The starting design is a 123-residue nanobody (VHH) that is modelled with all three CDRs against a segment of human spectrin beta chain, non-erythrocytic 5 (SPTBN5). All structures and binding effects described here are computed rather than measured.

Target sequence: TPTMEGSLEFKQHLLPGGRQPSSSSWDSCRGNLQGSSLSLFLDERMAAEKVASIALLDLTGARCERLRGRHGRKHTFSLRLTSGAEILFAAPSEEQAESWWRALGSTAA

Starting design: DVQLVESGGGLVQPGGSLRLSCAASGFIFQSYAVGWFRQAPGKEREFIGGISWMGKTLHYAVSVKGRFTISRDNSKNTLYLQMNSLRPEDTAVYYCAAKSGMAWELPTEYDYWGQGTLVTVSS

In silico complex, binder last:
């Protein structure tokens, strides 16, 4: 059973090594947090079947921060990985963003 | 079976243009990040650029930025590379590659590779 799951939007803000991509915009996914790993799936069916995740993120040493509604979304938080990559997330509501932030923060330690 | 098949390589004069295609099969293409690499004789395989699984994030190597354009068509399971303003130093075998996850620049991060298509830029 995952620690947390739900619909998210995400945006690749920094690539590994801390480099900016040439361009980036918001995309949709279904997030599934289990152990120290956050999996992003294309949709709810793929997540339920654990078929072909679009990203598997190792949260060991990661930092998770709540953001004020920046980058064109309201309920946002960021996840900075030890690789230097940074992903922005937006949840459907402030309550869900808070829940994600707390779950990711306790996992990242 | 997973396959990535590049096509469109050939001989082109300096300043010319060429469009490469990479046809994918045997996996859920829209769930993978995909990229282009090239390898000139005697050199290490060089990252050219990558595109996220839904095309929302693009990154190019400095050497090709502004000259090359990556795109993908998930309905056709195809990755494209439009190359403009070609130079002799662009001569190489061009490879497409696919991976899950976020790393774009390291060839060892990629799960699947094509066999390559030769591009020669010469007078």
């Amino acid at each position: 059973t995952p620690t947390m799951e739900g619909s998210l939007e995400f945006k690749q803000h920094l690539l590994p090594g801390g480099r900016q991509p040439s361009s980036s915009s918001w995309d949709s996914c279904r997030g599934n947090l289990q152990g120290s790993s956050l999996s992003l799936f294309l949709d709810e069916r793929m997540a339920a079947e654990k078929v072909a995740s679009i990203a598997l993120l190792d949260l060991t040493g990661a930092r998770c921060e709540r953001l004020r509604g920046r980058h064109g979304r309201k309920h946002t938080f960021s996840l900075r990985l030890t690789s230097g990559a940074e992903i922005l997330f937006a949840a459907p509501s402030e309550e869900q963003a808070e829940s994600w932030w707390r779950a990711l923060g306790s996992t990242a330690a | 079976d997973v396959q990535l098949v590049e096509s469109g390589g050939g001989l082109v004069q300096p300043g010319g243009s060429l469009r490469l295609s990479c046809a994918a099969s045997g996996f859920i293409f829209q769930s993978y990040a995909v990229g282009w690499f090239r390898q000139a004789p005697g050199k290490e395989r060089e990252f050219i650029g990558g595109i996220s699984w839904m095309g929302k994030t693009l990154h190019y190597a400095v050497s090709v930025k502004g000259r090359f354009t990556i795109s993908r068509d998930n309905s056709k399971n195809t990755l494209y590379l439009q190359m403009n303003s070609l130079r002799p130093e662009d001569t190489a075998v061009y490879y497409c590659a696919a991976k899950s996850g976020m790393a774009w620049e390291l060839p060892t991060e990629y799960d699947y590779w094509g066999q390559g298509t030769l591009v020669t830029v010469s007078s």

Residues are numbered sequentially along each chain, without an antibody numbering scheme. In CDR1, Ile28, Gln30 and Ser31 rest on target Met46, Leu42 and Ala52, respectively. CDR2 pairs its backbone with target Ser22, Ser23 and Ser25, and sets Trp53 against target Phe10 and Ile54. CDR3 reaches target Gln12 and Pro16, and its Glu105 forms a salt bridge with target Arg19. Each candidate is made from the running best, initially this design.

Candidate 1 changes Ser31 to Gly in CDR1, where the serine lies against target Ala52. The predicted verdict on binding is strongly unfavorable. The binder can no longer be placed reliably, so new contacts cannot be assigned. Glycine has no side chain and allows more backbone motion, which may unsettle the loop.

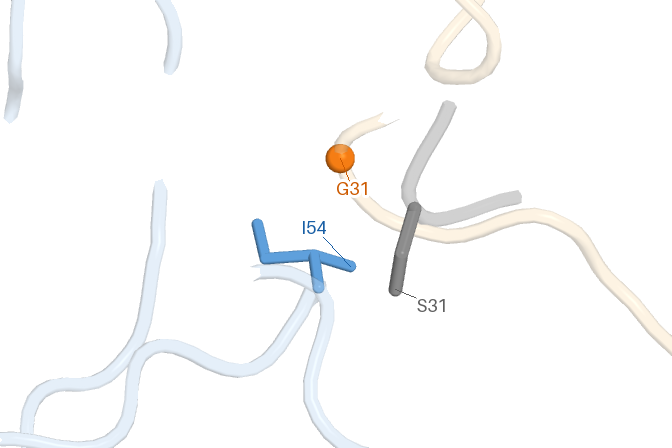
Ser31 to Gly, with the old binder laid onto the new pose, the old side chain in gray, the new residue in orange and target Ile54 in blue. Dashes in these pictures mark polar contacts in a single prediction; the text follows the consensus of the predictions, so the two can differ.

Candidate 2 changes Lys56 to Met in CDR2. The lysine shares a backbone hydrogen bond with target Ser25 and lies against target Asp27. According to the structural model, the mutation greatly decreases binding, and no dependable pose emerges. Methionine is similarly long but neutral, suggesting that a positive charge near the aspartate matters.

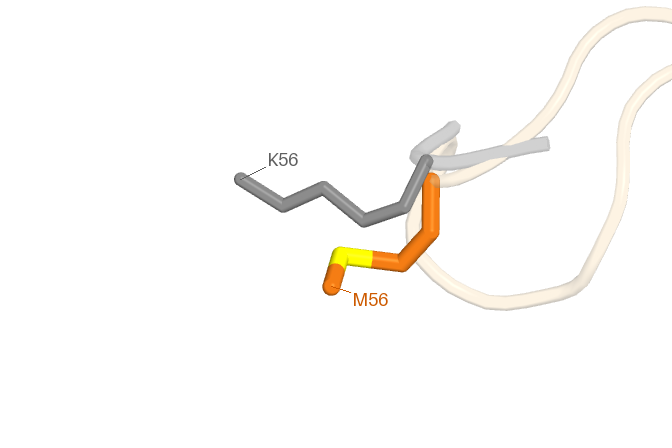
Lys56 to Met, with the old binder laid onto the new pose and no target residue close enough to draw.

Candidate 3 changes Lys56 to Gln, at the same contact with target Ser25 and Asp27. Relative to the running best, it is predicted to bind far worse, and its placement is uncertain. A neutral amide apparently cannot stand in for lysine either, although it can form hydrogen bonds.

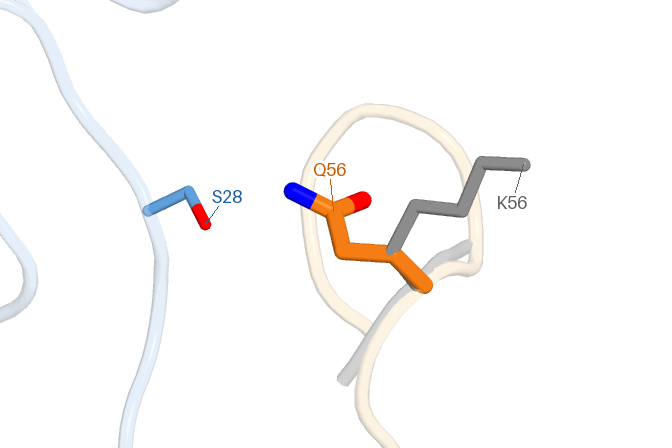
Lys56 to Gln, shown with target Ser28 and the old binder superposed on the new pose.

Candidate 4 changes Ser31 to Tyr, returning to the position beside target Ala52. In short, the prediction is little change in binding, and the mutation is not kept. The ring lies on target Leu42 and Met46, while binder Gln30 and Ile28 lose their contacts with those residues. Alongside shifts elsewhere, tyrosine seems mainly to take over packing that its neighbors supplied.

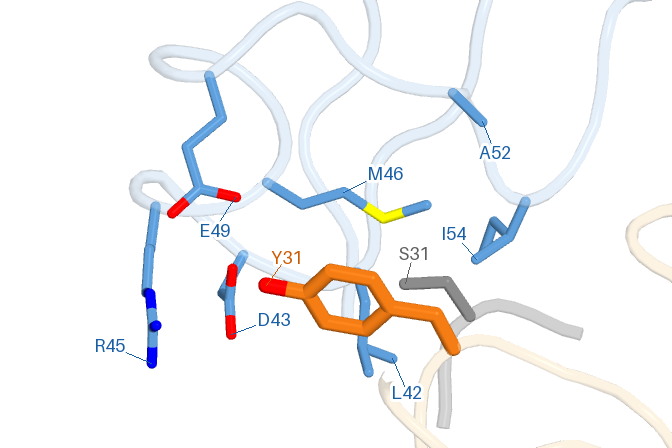
Ser31 to Tyr, with target residues including Leu42, Met46 and Ala52.

Candidate 5 changes Gln30 to Arg in CDR1, where the glutamine touches target Leu42. The computed verdict on binding is favorable, and this becomes the running best. Arginine keeps the leucine contact but comes close to the like charge of target Arg45, and binder Tyr60 stops packing against target Ser22. These contacts do not explain the gain.

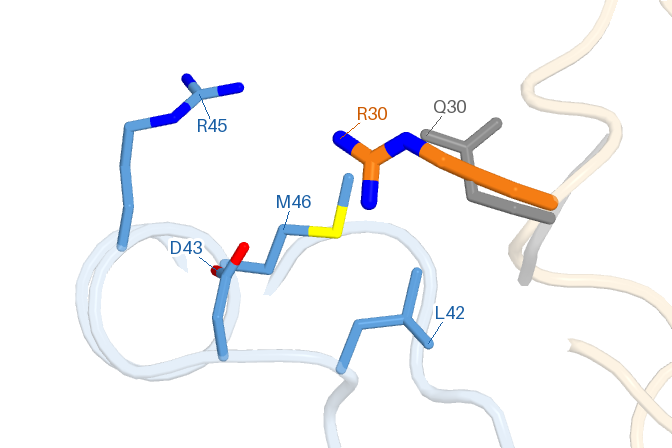
Gln30 to Arg, with target Leu42, Asp43, Arg45 and Met46.

Candidate 6 changes Arg30 to Leu, replacing the residue on target Leu42 and near target Arg45. In the model, binding falls sharply and no trustworthy pose remains. Although leucine would remove the charge repulsion and could pack against another leucine, this position appears to prefer a long, polar side chain.

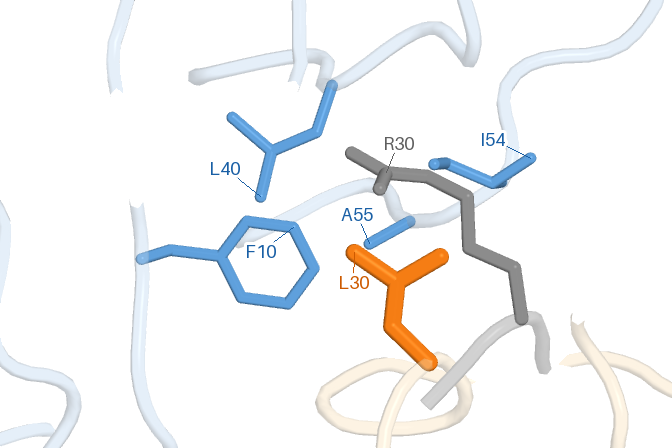
Arg30 to Leu, with the old binder overlaid on the new pose and target Phe10, Leu40, Ile54 and Ala55 drawn.

Candidate 7 changes Met102 to Phe in CDR3. In the running best, the methionine contacts target Phe10, Gln12, Ala55 and Leu57. The candidate is expected to bind better, and Phe102 is carried forward with Arg30. The ring retains those partners and also reaches target Leu40 and Ile87, and the residue gains a backbone hydrogen bond to target Gln12. A larger, rigid aromatic group probably fills this mostly hydrophobic patch on the target's strands more completely.

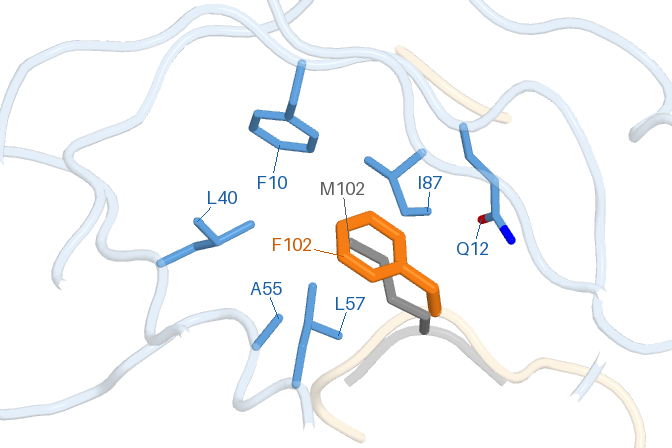
Met102 to Phe, with target Phe10, Gln12, Leu40, Ala55, Leu57 and Ile87.

Candidate 8 combines Leu58 to His in CDR2 with Ser100 to Asn in CDR3. The leucine pairs through its backbone with target Ser22 and Ser23, while binder Ser100 only grazes target Ser53 and Ile54. In brief, predicted binding is about the same, and neither mutation is kept. Histidine preserves the backbone pairing, which may be why it is tolerated. Asparagine hydrogen-bonds to the backbone of target Ser53 and rests on target Ile54, with no net benefit for the pair.

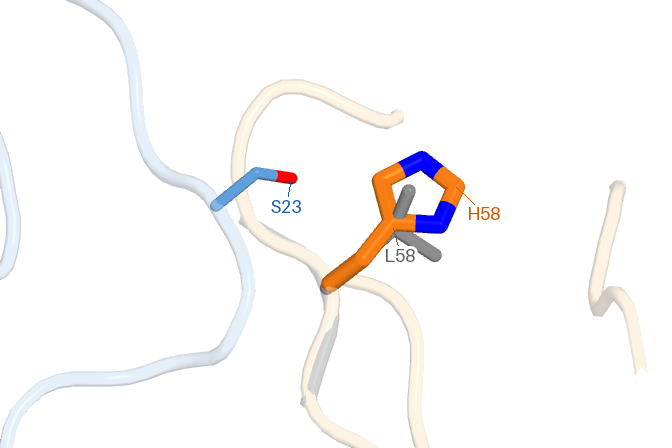
Leu58 to His, with target Ser23.

Candidate 9 combines Met54 to Lys in CDR2 with Ser100 to Thr. The methionine sits on target Asp27, and the serine makes only light contact with target Ser53 and Ile54. For this pair the predicted binding verdict is favorable, and both mutations enter the running best. Lysine stays against the aspartate, adding a salt bridge to it and a hydrogen bond to target Ser28. Threonine, with its extra methyl group, packs against target Ile54. Charge pairing and closer packing may both help, but their contributions are not separated.

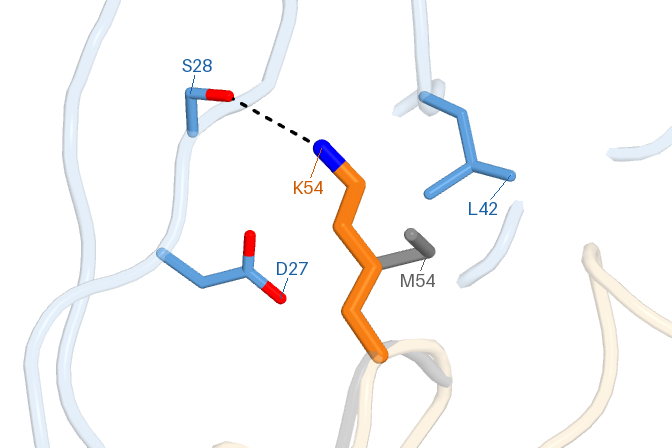
Met54 to Lys, with target Asp27, Ser28 and Leu42.

Candidate 10 changes His59 to Ile in CDR2, where the histidine rests on target Leu15 and Pro21. According to the structural model, binding is essentially unaffected, so histidine stays. Isoleucine touches the same loop residues, suggesting that covering this nonpolar surface matters more than histidine's polar atoms do.

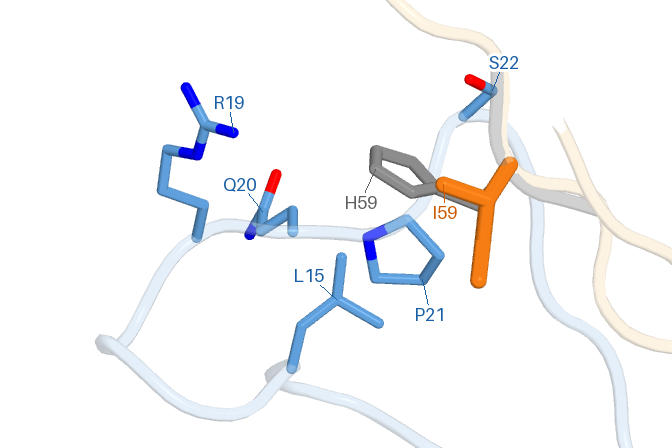
His59 to Ile, with target Leu15, Arg19, Gln20, Pro21 and Ser22.

Candidate 11 combines Lys56 to Phe with Trp104 to Thr in CDR3. The lysine has backbone bonds to target Ser25 and lies against target Asp27, while the tryptophan now hydrogen-bonds to target Gln12. Compared with the running best, predicted binding is much weaker, with no reliable placement. Losing either the charge or the large indole ring could be responsible.

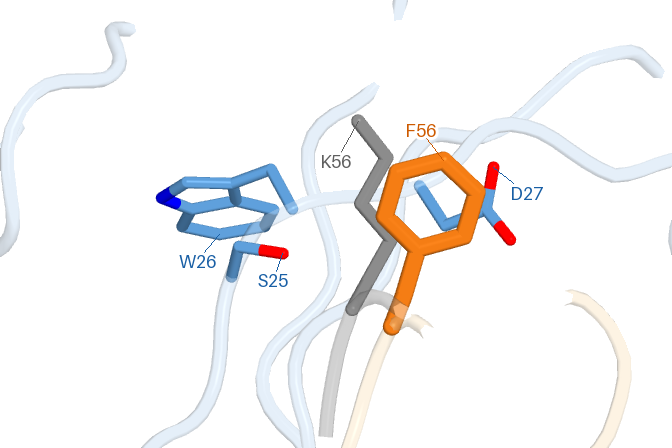
Lys56 to Phe, with target Ser25, Trp26 and Asp27.

Candidate 12 changes only Trp104 to Tyr, altering that partner of target Gln12. Put briefly, much worse binding is expected, and the model settles on no convincing pose. An aromatic ring alone seems insufficient, so the indole's size or hydrogen-bond geometry may be needed.

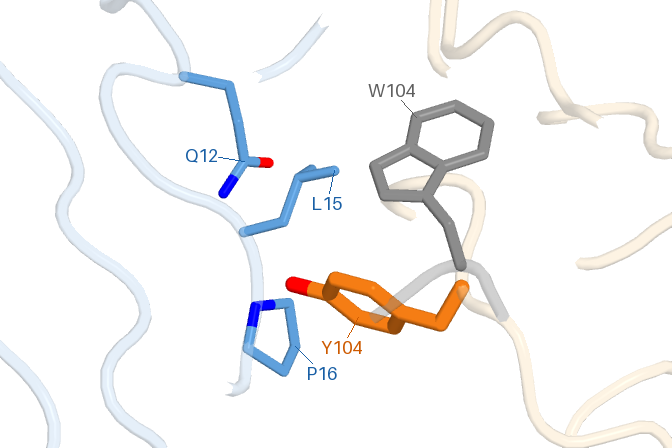
Trp104 to Tyr, with target Gln12, Leu15 and Pro16.

Candidate 13 combines Lys54 to Met with Leu58 to Ala. The lysine engages target Asp27 and Ser28, and the leucine's backbone pairs with target Ser22 and Ser23. The modelled effect on binding is strongly unfavorable, and the pose is unresolved. Methionine cannot form the salt bridge, but earlier designs dock with it in place. Alanine may therefore add to the loss by supporting an extended backbone less well, although it is not tested alone.

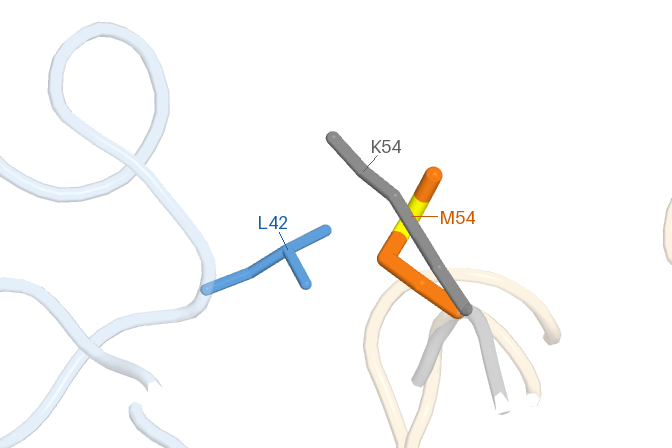
Lys54 to Met, shown with target Leu42 and the old binder laid onto the new pose.

Candidate 14 changes His59 to Glu, at the contact with target Leu15 and Pro21. The model predicts a large decrease in binding, and the mutation is not kept. Glutamate retains the leucine contact and gains a salt bridge to target Arg19 and hydrogen bonds to target Ser22, but it leaves the proline. Among other shifts, binder Thr100 loses contact with target Ile54. The new polar bonds may not repay the lost packing and the cost of stripping water from a carboxylate beside nonpolar residues.

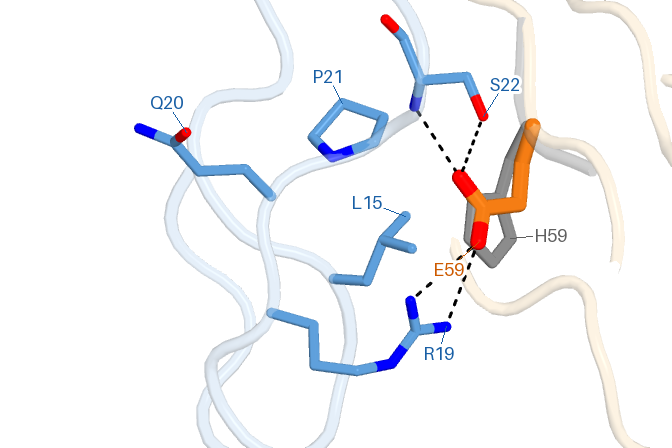
His59 to Glu, with target Leu15, Arg19, Gln20, Pro21 and Ser22.

The best design in the series is candidate 9, which carries Gln30 to Arg, Met54 to Lys, Ser100 to Thr and Met102 to Phe. It is predicted to bind far better than the starting design, and its interface is modelled with confidence.

Final design: DVQLVESGGGLVQPGGSLRLSCAASGFIFRSYAVGWFRQAPGKEREFIGGISWKGKTLHYAVSVKGRFTISRDNSKNTLYLQMNSLRPEDTAVYYCAAKTGFAWELPTEYDYWGQGTLVTVSS

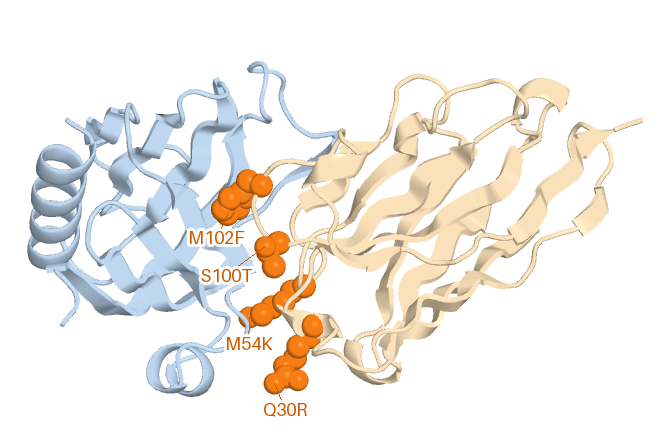
The whole final complex, with the target in pale blue, the binder in pale orange and side chains that differ from the start as orange spheres.

Against this target, the predictions favor a binder that pairs its CDR2 backbone with target Ser22, Ser23 and Ser25 and covers the hydrophobic surface around target Phe10. In the binder, phenylalanine at 102 does this better than methionine, while Trp53 and Thr100 pack against target Ile54. Positive charge is favored near target Asp27, from binder Lys56 and probably Lys54, whose benefit is seen only together with Thr100. Binder position 104 favors tryptophan beside target Gln12, position 30 favors arginine, and position 59 accepts histidine or isoleucine over target Leu15 and Pro21.

The predictions disfavor glycine at binder position 31, leucine at 30, the neutral replacements tried at 56, smaller residues at 104 and possibly alanine at 58. They also disfavor glutamate at 59, even though it adds a salt bridge and hydrogen bonds.